# Mutating a minibinder against an archaeal NUDIX hydrolase

The target is a NUDIX hydrolase from Candidatus Aenigmatarchaeota archaeon.

Target sequence: MIKKWKLVKSRQLFNGNRIAVRKDTLKIHNGRITDYEILECPDFVGIIAVTKDRKILFVQQYRPALDEITLEVPAGAVDKGETAKIAALRELEEETGYKAGKIKEIAHYHSLIGRSASKTTVFLATNLRTAKEKAKEDENEFLEVVEIDLKKAFELVRKGEINSAPSVAGIFGVQSLGLIS

Starting binder sequence: GILLNIAAAEDDDEIVFLVRLRDPRGRELSVDGRARLAQSLAEQEELVRAQARRVRREARRWLRSVGRDDEELADFVRDQAERYLSEIAAAAQ

The two are predicted to dock like this:
Amino acid sequence: MIKKWKLVKSRQLFNGNRIAVRKDTLKIHNGRITDYEILECPDFVGIIAVTKDRKILFVQQYRPALDEITLEVPAGAVDKGETAKIAALRELEEETGYKAGKIKEIAHYHSLIGRSASKTTVFLATNLRTAKEKAKEDENEFLEVVEIDLKKAFELVRKGEINSAPSVAGIFGVQSLGLIS
Amino acid sequence: GILLNIAAAEDDDEIVFLVRLRDPRGRELSVDGRARLAQSLAEQEELVRAQARRVRREARRWLRSVGRDDEELADFVRDQAERYLSEIAAAAQ
């Protein structure tokens, strides 16, 4: 039977602006001591936003970790004190300029389960309207919004050409649940 | 001047919403919440008004904290929140 290990001590190894790393020293059920690096980062959301003419909103952005321009669904960190649903409404508007009239959770998962407690929640957003009153634009200076036909978006995810985790989970989630076709 | 942004959306049997205020110096208020979707129009209007009153209270406290003791602006924020929530509620019905 698998049992939880016991935390003996914990110390911070690194404190950055957006992430931190701690080292946990743990006692395993057989008495052995092991160290484990844990990534501390926020929870995240992703949004599958579907327009009335059956297109899905994506954003292009540069990802330094990949050194690539990616195509991903709108996504972002959940702010302290904010629920995932509220973060989804905020991130959608900030990154695309759209407000959703309807929102529904369709998936959630651990963002990097081997090293972090972070969770990502993915929402379907429909009844979209363009924002007449602009949200803050600072983050949008580095994003380009792309609308892709629903059928084409499914193919791009299936082929792995759109491959961020929120895009994959959300697109397959929508398809699996029969929420749009 | 003070910038007002409101987001509201139907989520199953409730309305989720976010009201944000920002002053010229970049200080911000975020008020979020939810209002249940009711079956009668009268009950729905009462639930929406209750949330709008809460938004007004939070907006007034924040306005005072940033040096803007402005009852008319707090009333405007309440009225806009009520309008946004009512529109989502009507579309959900």

All structures and binding outcomes here come from computed models of the complex, not from measurements.

## 1. Glu10Asp/Arg22Glu

Problem: I'm tempted to drop the binder variant Glu10Asp/Arg22Glu. Would that mean missing a better predicted binder than the reference, the best design so far (here, the starting sequence)?

Solution: No, drop it; predicted binding declines sharply. Binder Glu10, in strand 1, makes backbone-to-backbone hydrogen bonds with target Gly101 and Ile103, while binder Arg22, in strand 2, only grazes target Lys136. The variant cannot be placed reliably on the target, and neither mutation can be blamed alone.

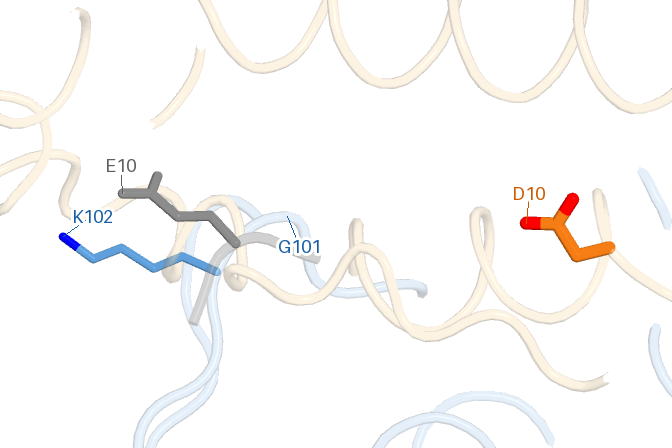
Glu10Asp laid onto the reference pose near target Gly101 and Lys102, with the old side chain gray, the new one orange and target residues blue. Throughout, dashed lines are the polar contacts of just the one model drawn; the text follows the consensus of the predictions, so the two can differ.

## 2. Ala9Ser/Asp11Ser

Problem: Is Ala9Ser/Asp11Ser predicted to bind less or more avidly than the reference?

Solution: Far less avidly, in the model. In binder strand 1, Ala9 nestles against target Gly101, Lys102 and Ile103. Binder Asp11 rests on target Lys85 and Ile103, forming a salt bridge with the lysine. The serines add polarity to a snug site and remove a complementary charge; either could explain why no convincing complex emerges.

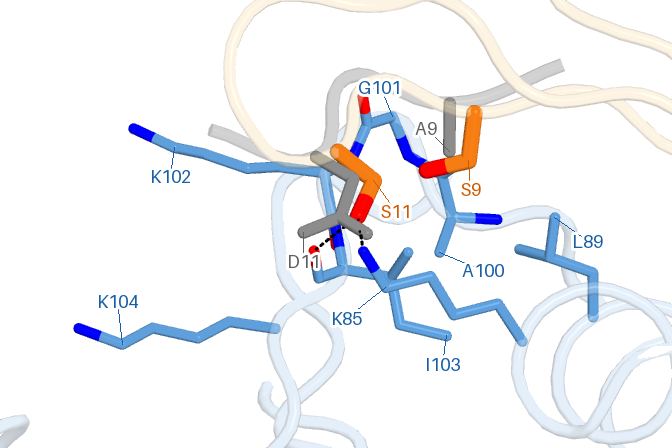
Ala9Ser/Asp11Ser with target residues including Lys85, Gly101, Lys102 and Ile103.

## 3. Asn5Asp/Asp32Ser

Problem: Label Asn5Asp/Asp32Ser as gain, loss or neutral for predicted binding.

Solution: A predicted gain, and it becomes the reference. Binder Asn5, in strand 1, hydrogen-bonds to target Glu93. Aspartate instead forms a salt bridge with target Lys99, although it lies near the like charge of Glu93. Binder position 32, in strand 3, touches target Ile86 before and after. The new bridge may outweigh the repulsion, but the mutations' contributions are not separated.

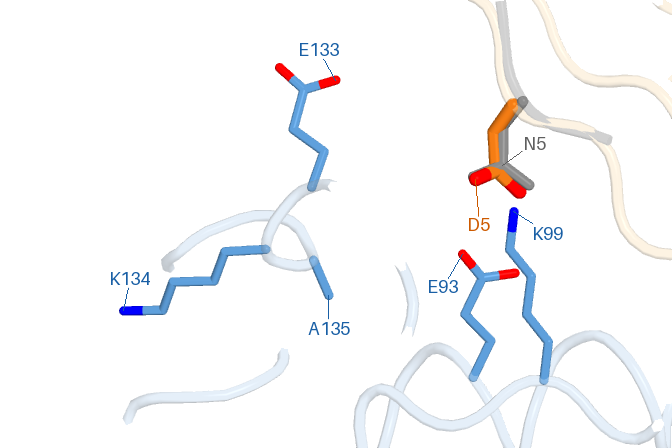
Asn5Asp with target residues including Glu93, Lys99 and Glu133.

## 4. Glu10Lys

Problem: If I drop Glu10Lys from the panel, do I miss a better predicted binder?

Solution: No; computed binding falls steeply. Binder Glu10 pairs with the backbone of target Gly101 and Ile103, whereas the lysine variant finds no dependable position. Lysine has the same backbone groups, so those bonds do not explain the result. Repulsion from nearby target Lys102 is one possibility.

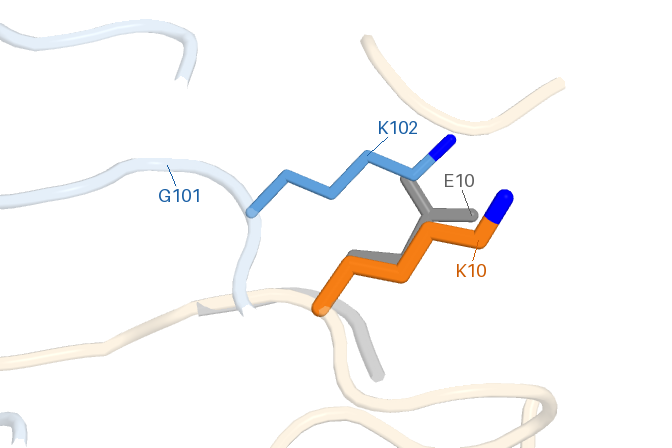
Glu10Lys laid onto the reference pose beside target Gly101 and Lys102.

## 5. Glu87Phe

Problem: Can you tell me whether Glu87Phe is expected to bind less or more avidly?

Solution: Much less avidly, by prediction. Binder Glu87, in helix 2, has no persistent target contact in the reference, yet phenylalanine leaves the binding mode uncertain. The contacts offer no explanation, though an acid may suit the neighborhood of target Arg129 better than an aromatic ring.

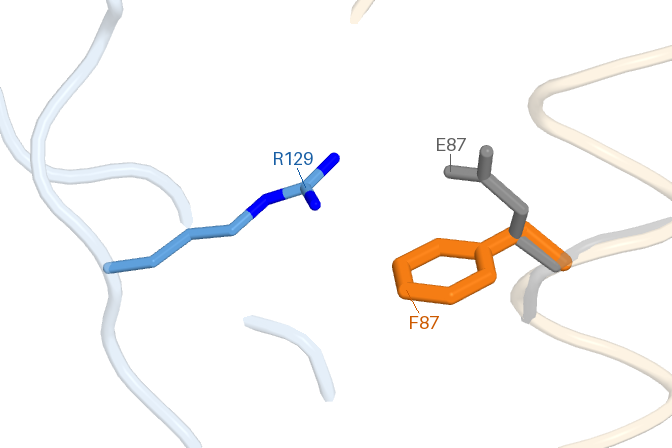
Glu87Phe laid onto the reference pose near target Arg129.

## 6. Asp5Gly

Problem: Is Asp5Gly a predicted gain, a loss or neutral?

Solution: A large predicted loss. Glycine removes the salt bridge from binder Asp5 to target Lys99, and the complex is no longer well defined. The starting asparagine docks without that bridge, so glycine's flexibility probably matters too, perhaps by loosening strand 1.

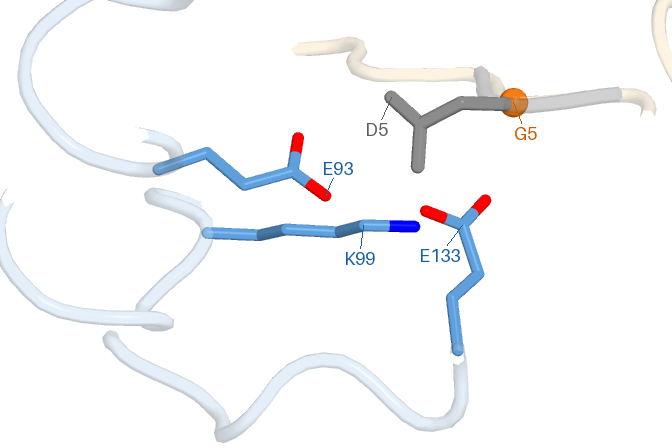
Asp5Gly beside target Glu93, Lys99 and Glu133.

## 7. Ile6Ala/Ala9Ile/Asp12Asn

Problem: Would discarding Ile6Ala/Ala9Ile/Asp12Asn cost me a better predicted binder?

Solution: No, discard it; modelled binding is far weaker. Binder Ile6 has a backbone hydrogen bond with target Lys99, binder Ala9 fits against target residues 101 to 103, and the binder's loop residue Asp12 skims target Lys104. The variant has no trustworthy placement. Crowding by isoleucine at position 9 is plausible, but is not tested separately.

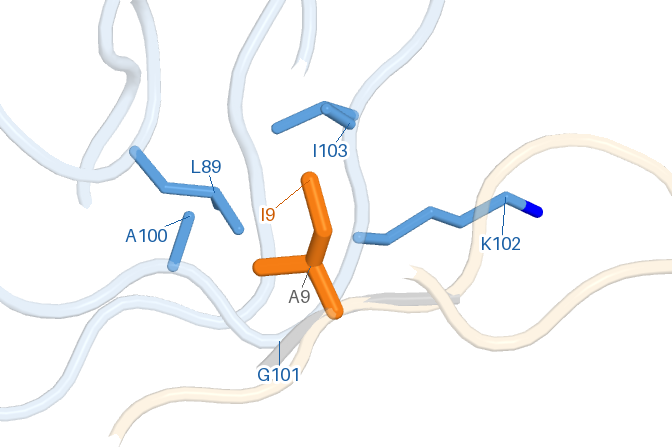
Ala9Ile laid onto the reference pose among target Leu89 and Ala100 through Ile103.

## 8. Ala91Glu

Problem: Does the model have Ala91Glu binding less or more avidly than the reference?

Solution: More avidly, as modelled, so it is carried forward. Neither alanine nor glutamate at this site in binder helix 2 holds a steady contact with the target, so direct contacts do not explain the gain. Longer-range attraction to the target's basic residues may contribute.

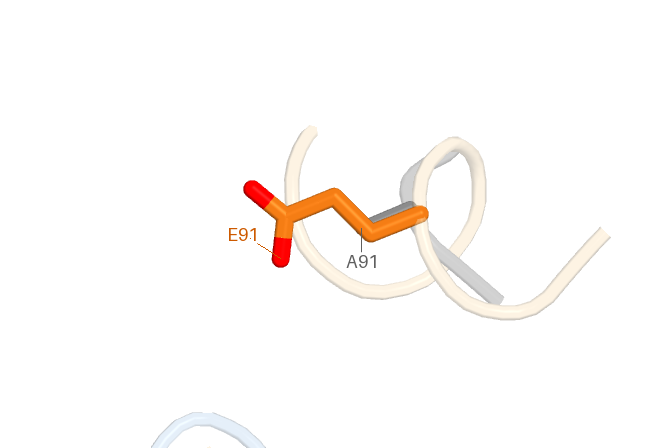
Ala91Glu, with no target residue close enough to be drawn.

## 9. Ala8Leu/Asp12Glu/Ile88Lys

Problem: Classify Ala8Leu/Asp12Glu/Ile88Lys as gain, loss or neutral for predicted binding.

Solution: A heavy predicted loss. The original binder residues touch only lightly: Ala8 in strand 1 at target Ala100 and Gly101, Asp12 at target Lys104, and Ile88 in helix 2 at target Gly101 and Arg129. The variant does not dock convincingly. Leucine might crowd the strand pairing, or lysine might repel target Arg129, but the effects are entangled.

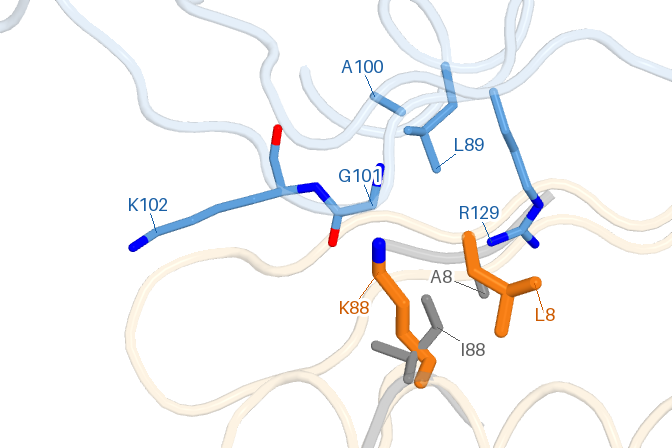
Ala8Leu/Ile88Lys laid onto the reference pose, with target residues including Ala100, Gly101 and Arg129.

## 10. Ser32Met

Problem: I'm tempted to drop Ser32Met. Would I be missing a better predicted binder?

Solution: No, it is predicted to bind about the same, and the reference keeps serine. Binder Ser32 lies against target Ile86, and the longer methionine also reaches target Gly81 and Glu82. Elsewhere, binder Glu10 gains contact with target Lys102. The extra contact apparently adds little.

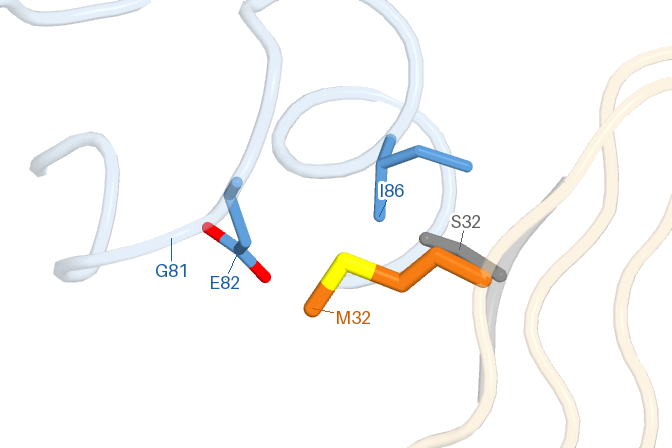
Ser32Met beside target Gly81, Glu82 and Ile86.

## 11. Ala9His

Problem: Should I expect Ala9His to bind less or more avidly?

Solution: Expect it to bind far less avidly. The methyl group of binder Ala9 fits closely against target Gly101, Lys102 and Ile103, and with histidine no reliable arrangement is found. Serine and isoleucine also appear here in unfavorable variants, suggesting a need for something both small and nonpolar, though only histidine is tested alone.

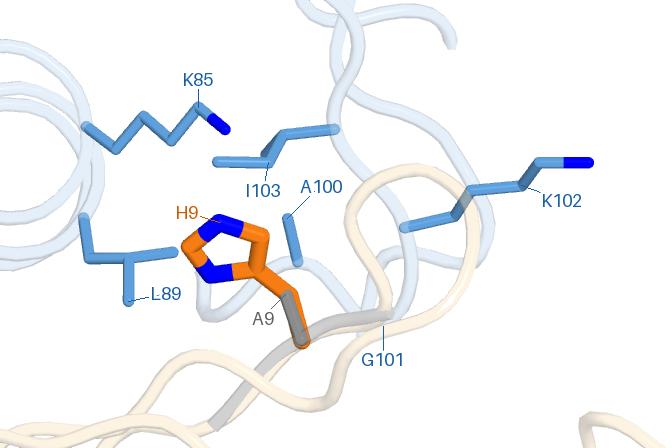
Ala9His laid onto the reference pose among target Lys85, Leu89 and Ala100 through Ile103.

## 12. Glu10Gln

Problem: Label Glu10Gln as gain, loss or neutral for computed binding.

Solution: A computed gain, making it the new reference. Binder Gln10 keeps the backbone hydrogen bonds that glutamate makes with target Gly101 and Ile103. The side chain retains its length and loses its charge, so an acid is evidently not required here. The unchanged contacts leave the improvement unexplained.

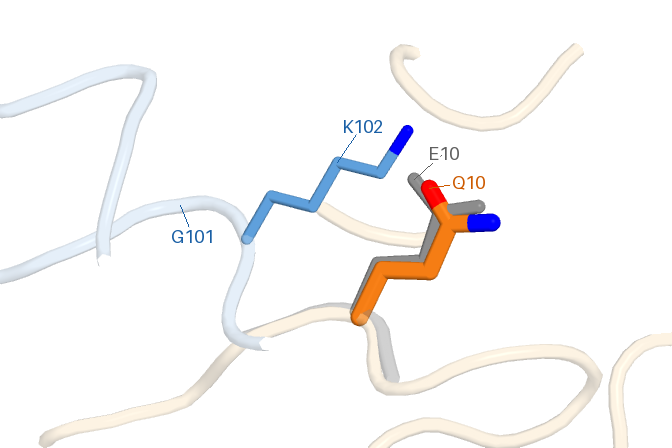
Glu10Gln beside target Gly101 and Lys102.

## 13. Ala8Ser/Leu18Phe

Problem: Would leaving out Ala8Ser/Leu18Phe mean overlooking a better predicted binder?

Solution: No, leave it out; predicted binding is much poorer. Binder Ser8 adds only a glancing contact with target Arg129. In binder strand 2, Leu18 sits on target Ile86 and Arg90, and phenylalanine extends to target Leu89.

Binder Ala9 and Gln10 gain contacts with target Leu89 and Lys102, respectively. However, binder Asp11 leaves target Ile103, binder Glu14 loses its salt bridge with target Lys85, and binder Arg20 approaches the like-charged target Arg90. The larger ring may shift the interface, although the serine could share responsibility.

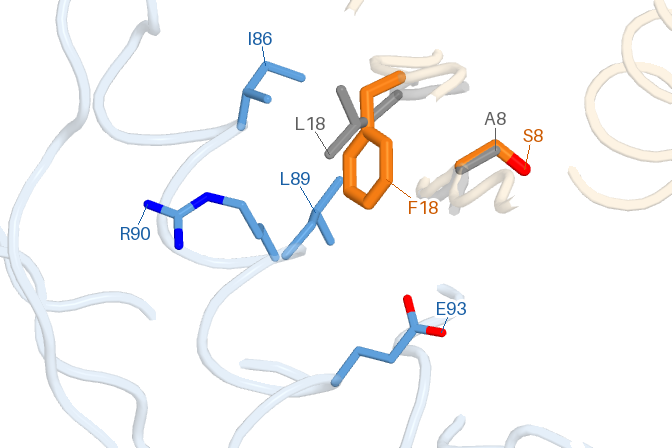
Ala8Ser/Leu18Phe with target Ile86, Leu89, Arg90 and Glu93.

## 14. Ser32Thr

Problem: Is Ser32Thr predicted to bind less or more avidly than the reference?

Solution: About equally avidly in the model, so the reference stands. Threonine at binder position 32 meets target Ile86 as serine does. A salt bridge appears between binder Arg22 and target Glu137, without evident benefit. Together with the methionine result, this suggests a tolerant position.

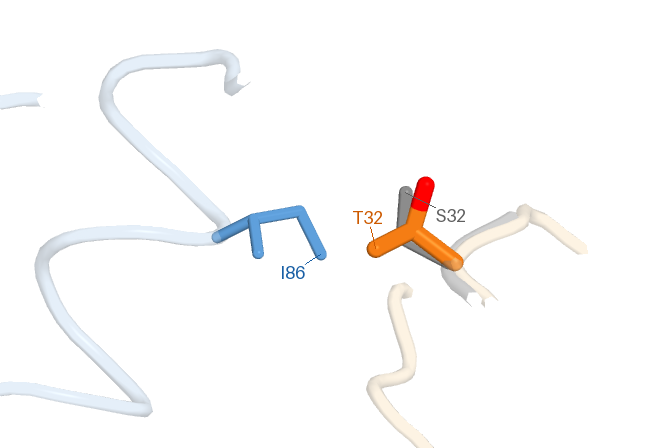
Ser32Thr beside target Ile86.

## 15. Asp11Gln/Glu91Asp

Problem: Does Asp11Gln/Glu91Asp count as a predicted gain, a loss or neutral?

Solution: A severe predicted loss. Binder Asp11 contacts target Ile103 and pairs with target Lys85, and in the current reference binder Glu91 forms a salt bridge with target Arg129. Glutamine removes the charge at position 11, while aspartate shortens the reach at 91. Either might explain why the variant has no clear binding mode.

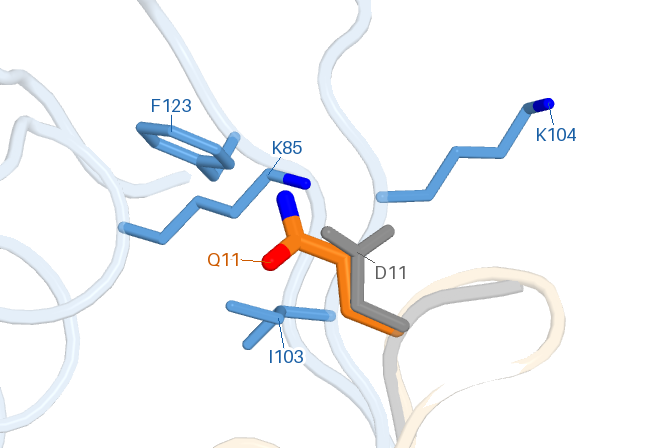
Asp11Gln laid onto the reference pose near target Lys85, Ile103, Lys104 and Phe123.

## 16. Leu4His/Asp5Met/Glu91Trp

Problem: Suppose I drop Leu4His/Asp5Met/Glu91Trp. Do I lose a better predicted binder?

Solution: No; expected binding declines greatly. In binder strand 1, His4 brushes target Glu133, where leucine has no lasting contact. Binder Met5 trades the salt bridge with target Lys99 for contact with target Arg90, Glu93 and Glu94. Binder Trp91 trades the bridge with target Arg129 for contact with target Asn127.

Binder Ala9 and Tyr84 gain contacts, but the links from binder Asp11 to target Ile103 and binder Glu14 to target Lys85 disappear, and binder Arg20 nears target Arg90. Added packing seems a poor substitute for charge pairing on this highly charged surface.

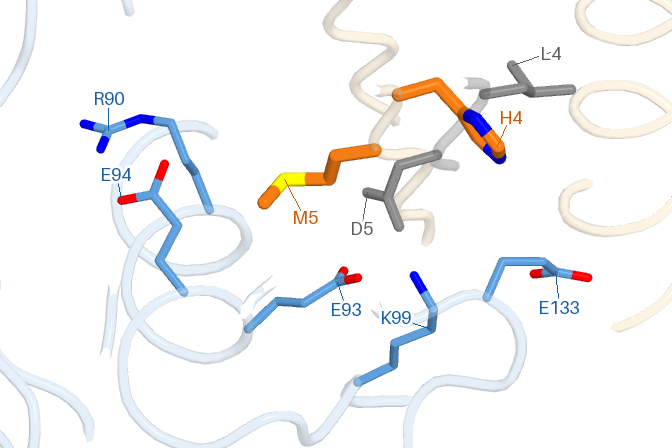
Leu4His/Asp5Met with target Arg90, Glu93, Glu94, Lys99 and Glu133.

## 17. Ile6Arg

Problem: May I ask whether Ile6Arg is modelled to bind less or more avidly?

Solution: Far less avidly, by prediction. Binder Ile6 makes a backbone hydrogen bond with target Lys99, while the arginine variant yields no credible complex. Arginine may repel that lysine, and losing a beta-branched residue may also weaken strand 1.

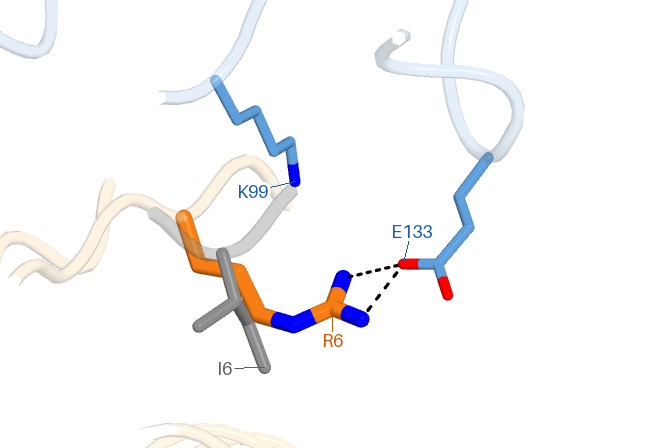
Ile6Arg beside target Lys99 and Glu133.

## 18. Leu4Phe/Gln10Glu/Phe17Tyr

Problem: Label Leu4Phe/Gln10Glu/Phe17Tyr as gain, loss or neutral for predicted binding.

Solution: A predicted gain, and it becomes the reference. Binder position 4 still lacks a regular target contact, and Tyr17 in binder strand 2 grazes target Ile86 and Leu89 as phenylalanine does. Binder Glu10 keeps the backbone pairing and now leans on target Lys102. Since glutamine outperforms glutamate in variant 12, the reversal cannot simply take the credit; the aromatic mutations may act through the binder's own fold.

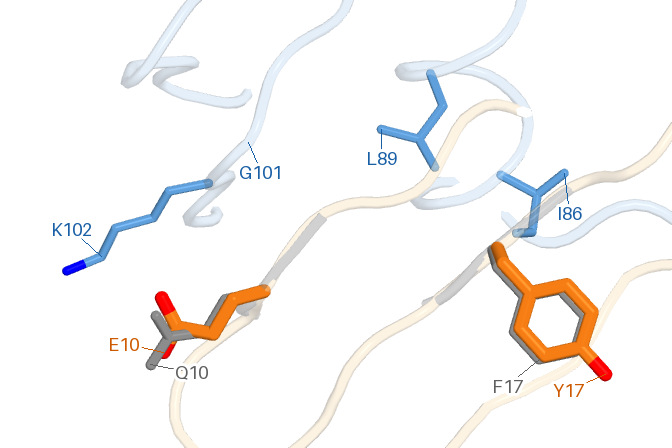
Gln10Glu/Phe17Tyr with target Ile86, Leu89, Gly101 and Lys102.

## The best design and what the target wants

Variant 18 is the best overall, with a confidently modelled interface and far better predicted binding than the start. It carries Leu4Phe/Asn5Asp/Phe17Tyr/Asp32Ser/Ala91Glu.

Final binder sequence: GILFDIAAAEDDDEIVYLVRLRDPRGRELSVSGRARLAQSLAEQEELVRAQARRVRREARRWLRSVGRDDEELADFVRDQAERYLSEIAAEAQ

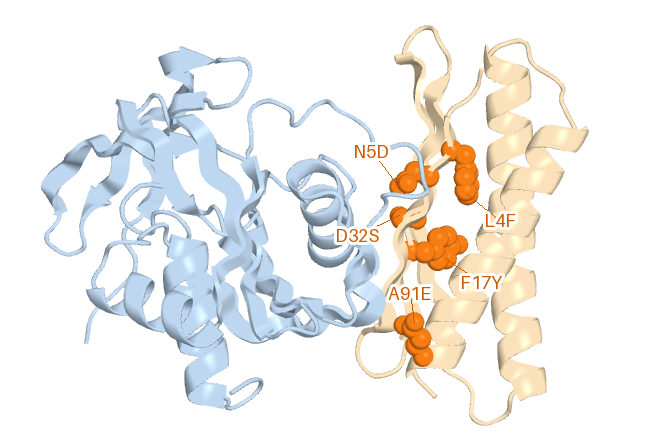
The final complex, with the target pale blue, the binder pale orange and side chains that differ from the start as orange spheres.

The predictions favor a binder whose first strand lies closely along target Lys99 to Ile103, held by backbone hydrogen bonds at binder positions 6 and 10. They prefer strand-forming isoleucine at 6, small nonpolar alanine at 9, and glutamate or glutamine at 10.

Around that strand, they favor complementary charges: binder Asp5 for target Lys99, binder Asp11 and Glu14 for target Lys85, binder Glu87 and Glu91 for target Arg129, and binder Arg20 for target Glu93 and Glu94. Binder Leu18 provides nonpolar contact with target Ile86 and Arg90, while binder position 32 accepts serine, threonine or methionine about equally.

In the binder, the predictions argue against glycine at 5, arginine at 6, histidine at 9, lysine at 10 and phenylalanine at 87. With less certainty, because the mutations come in combinations, they also discourage enlarging positions 8 and 18 or giving up salt bridges for extra packing.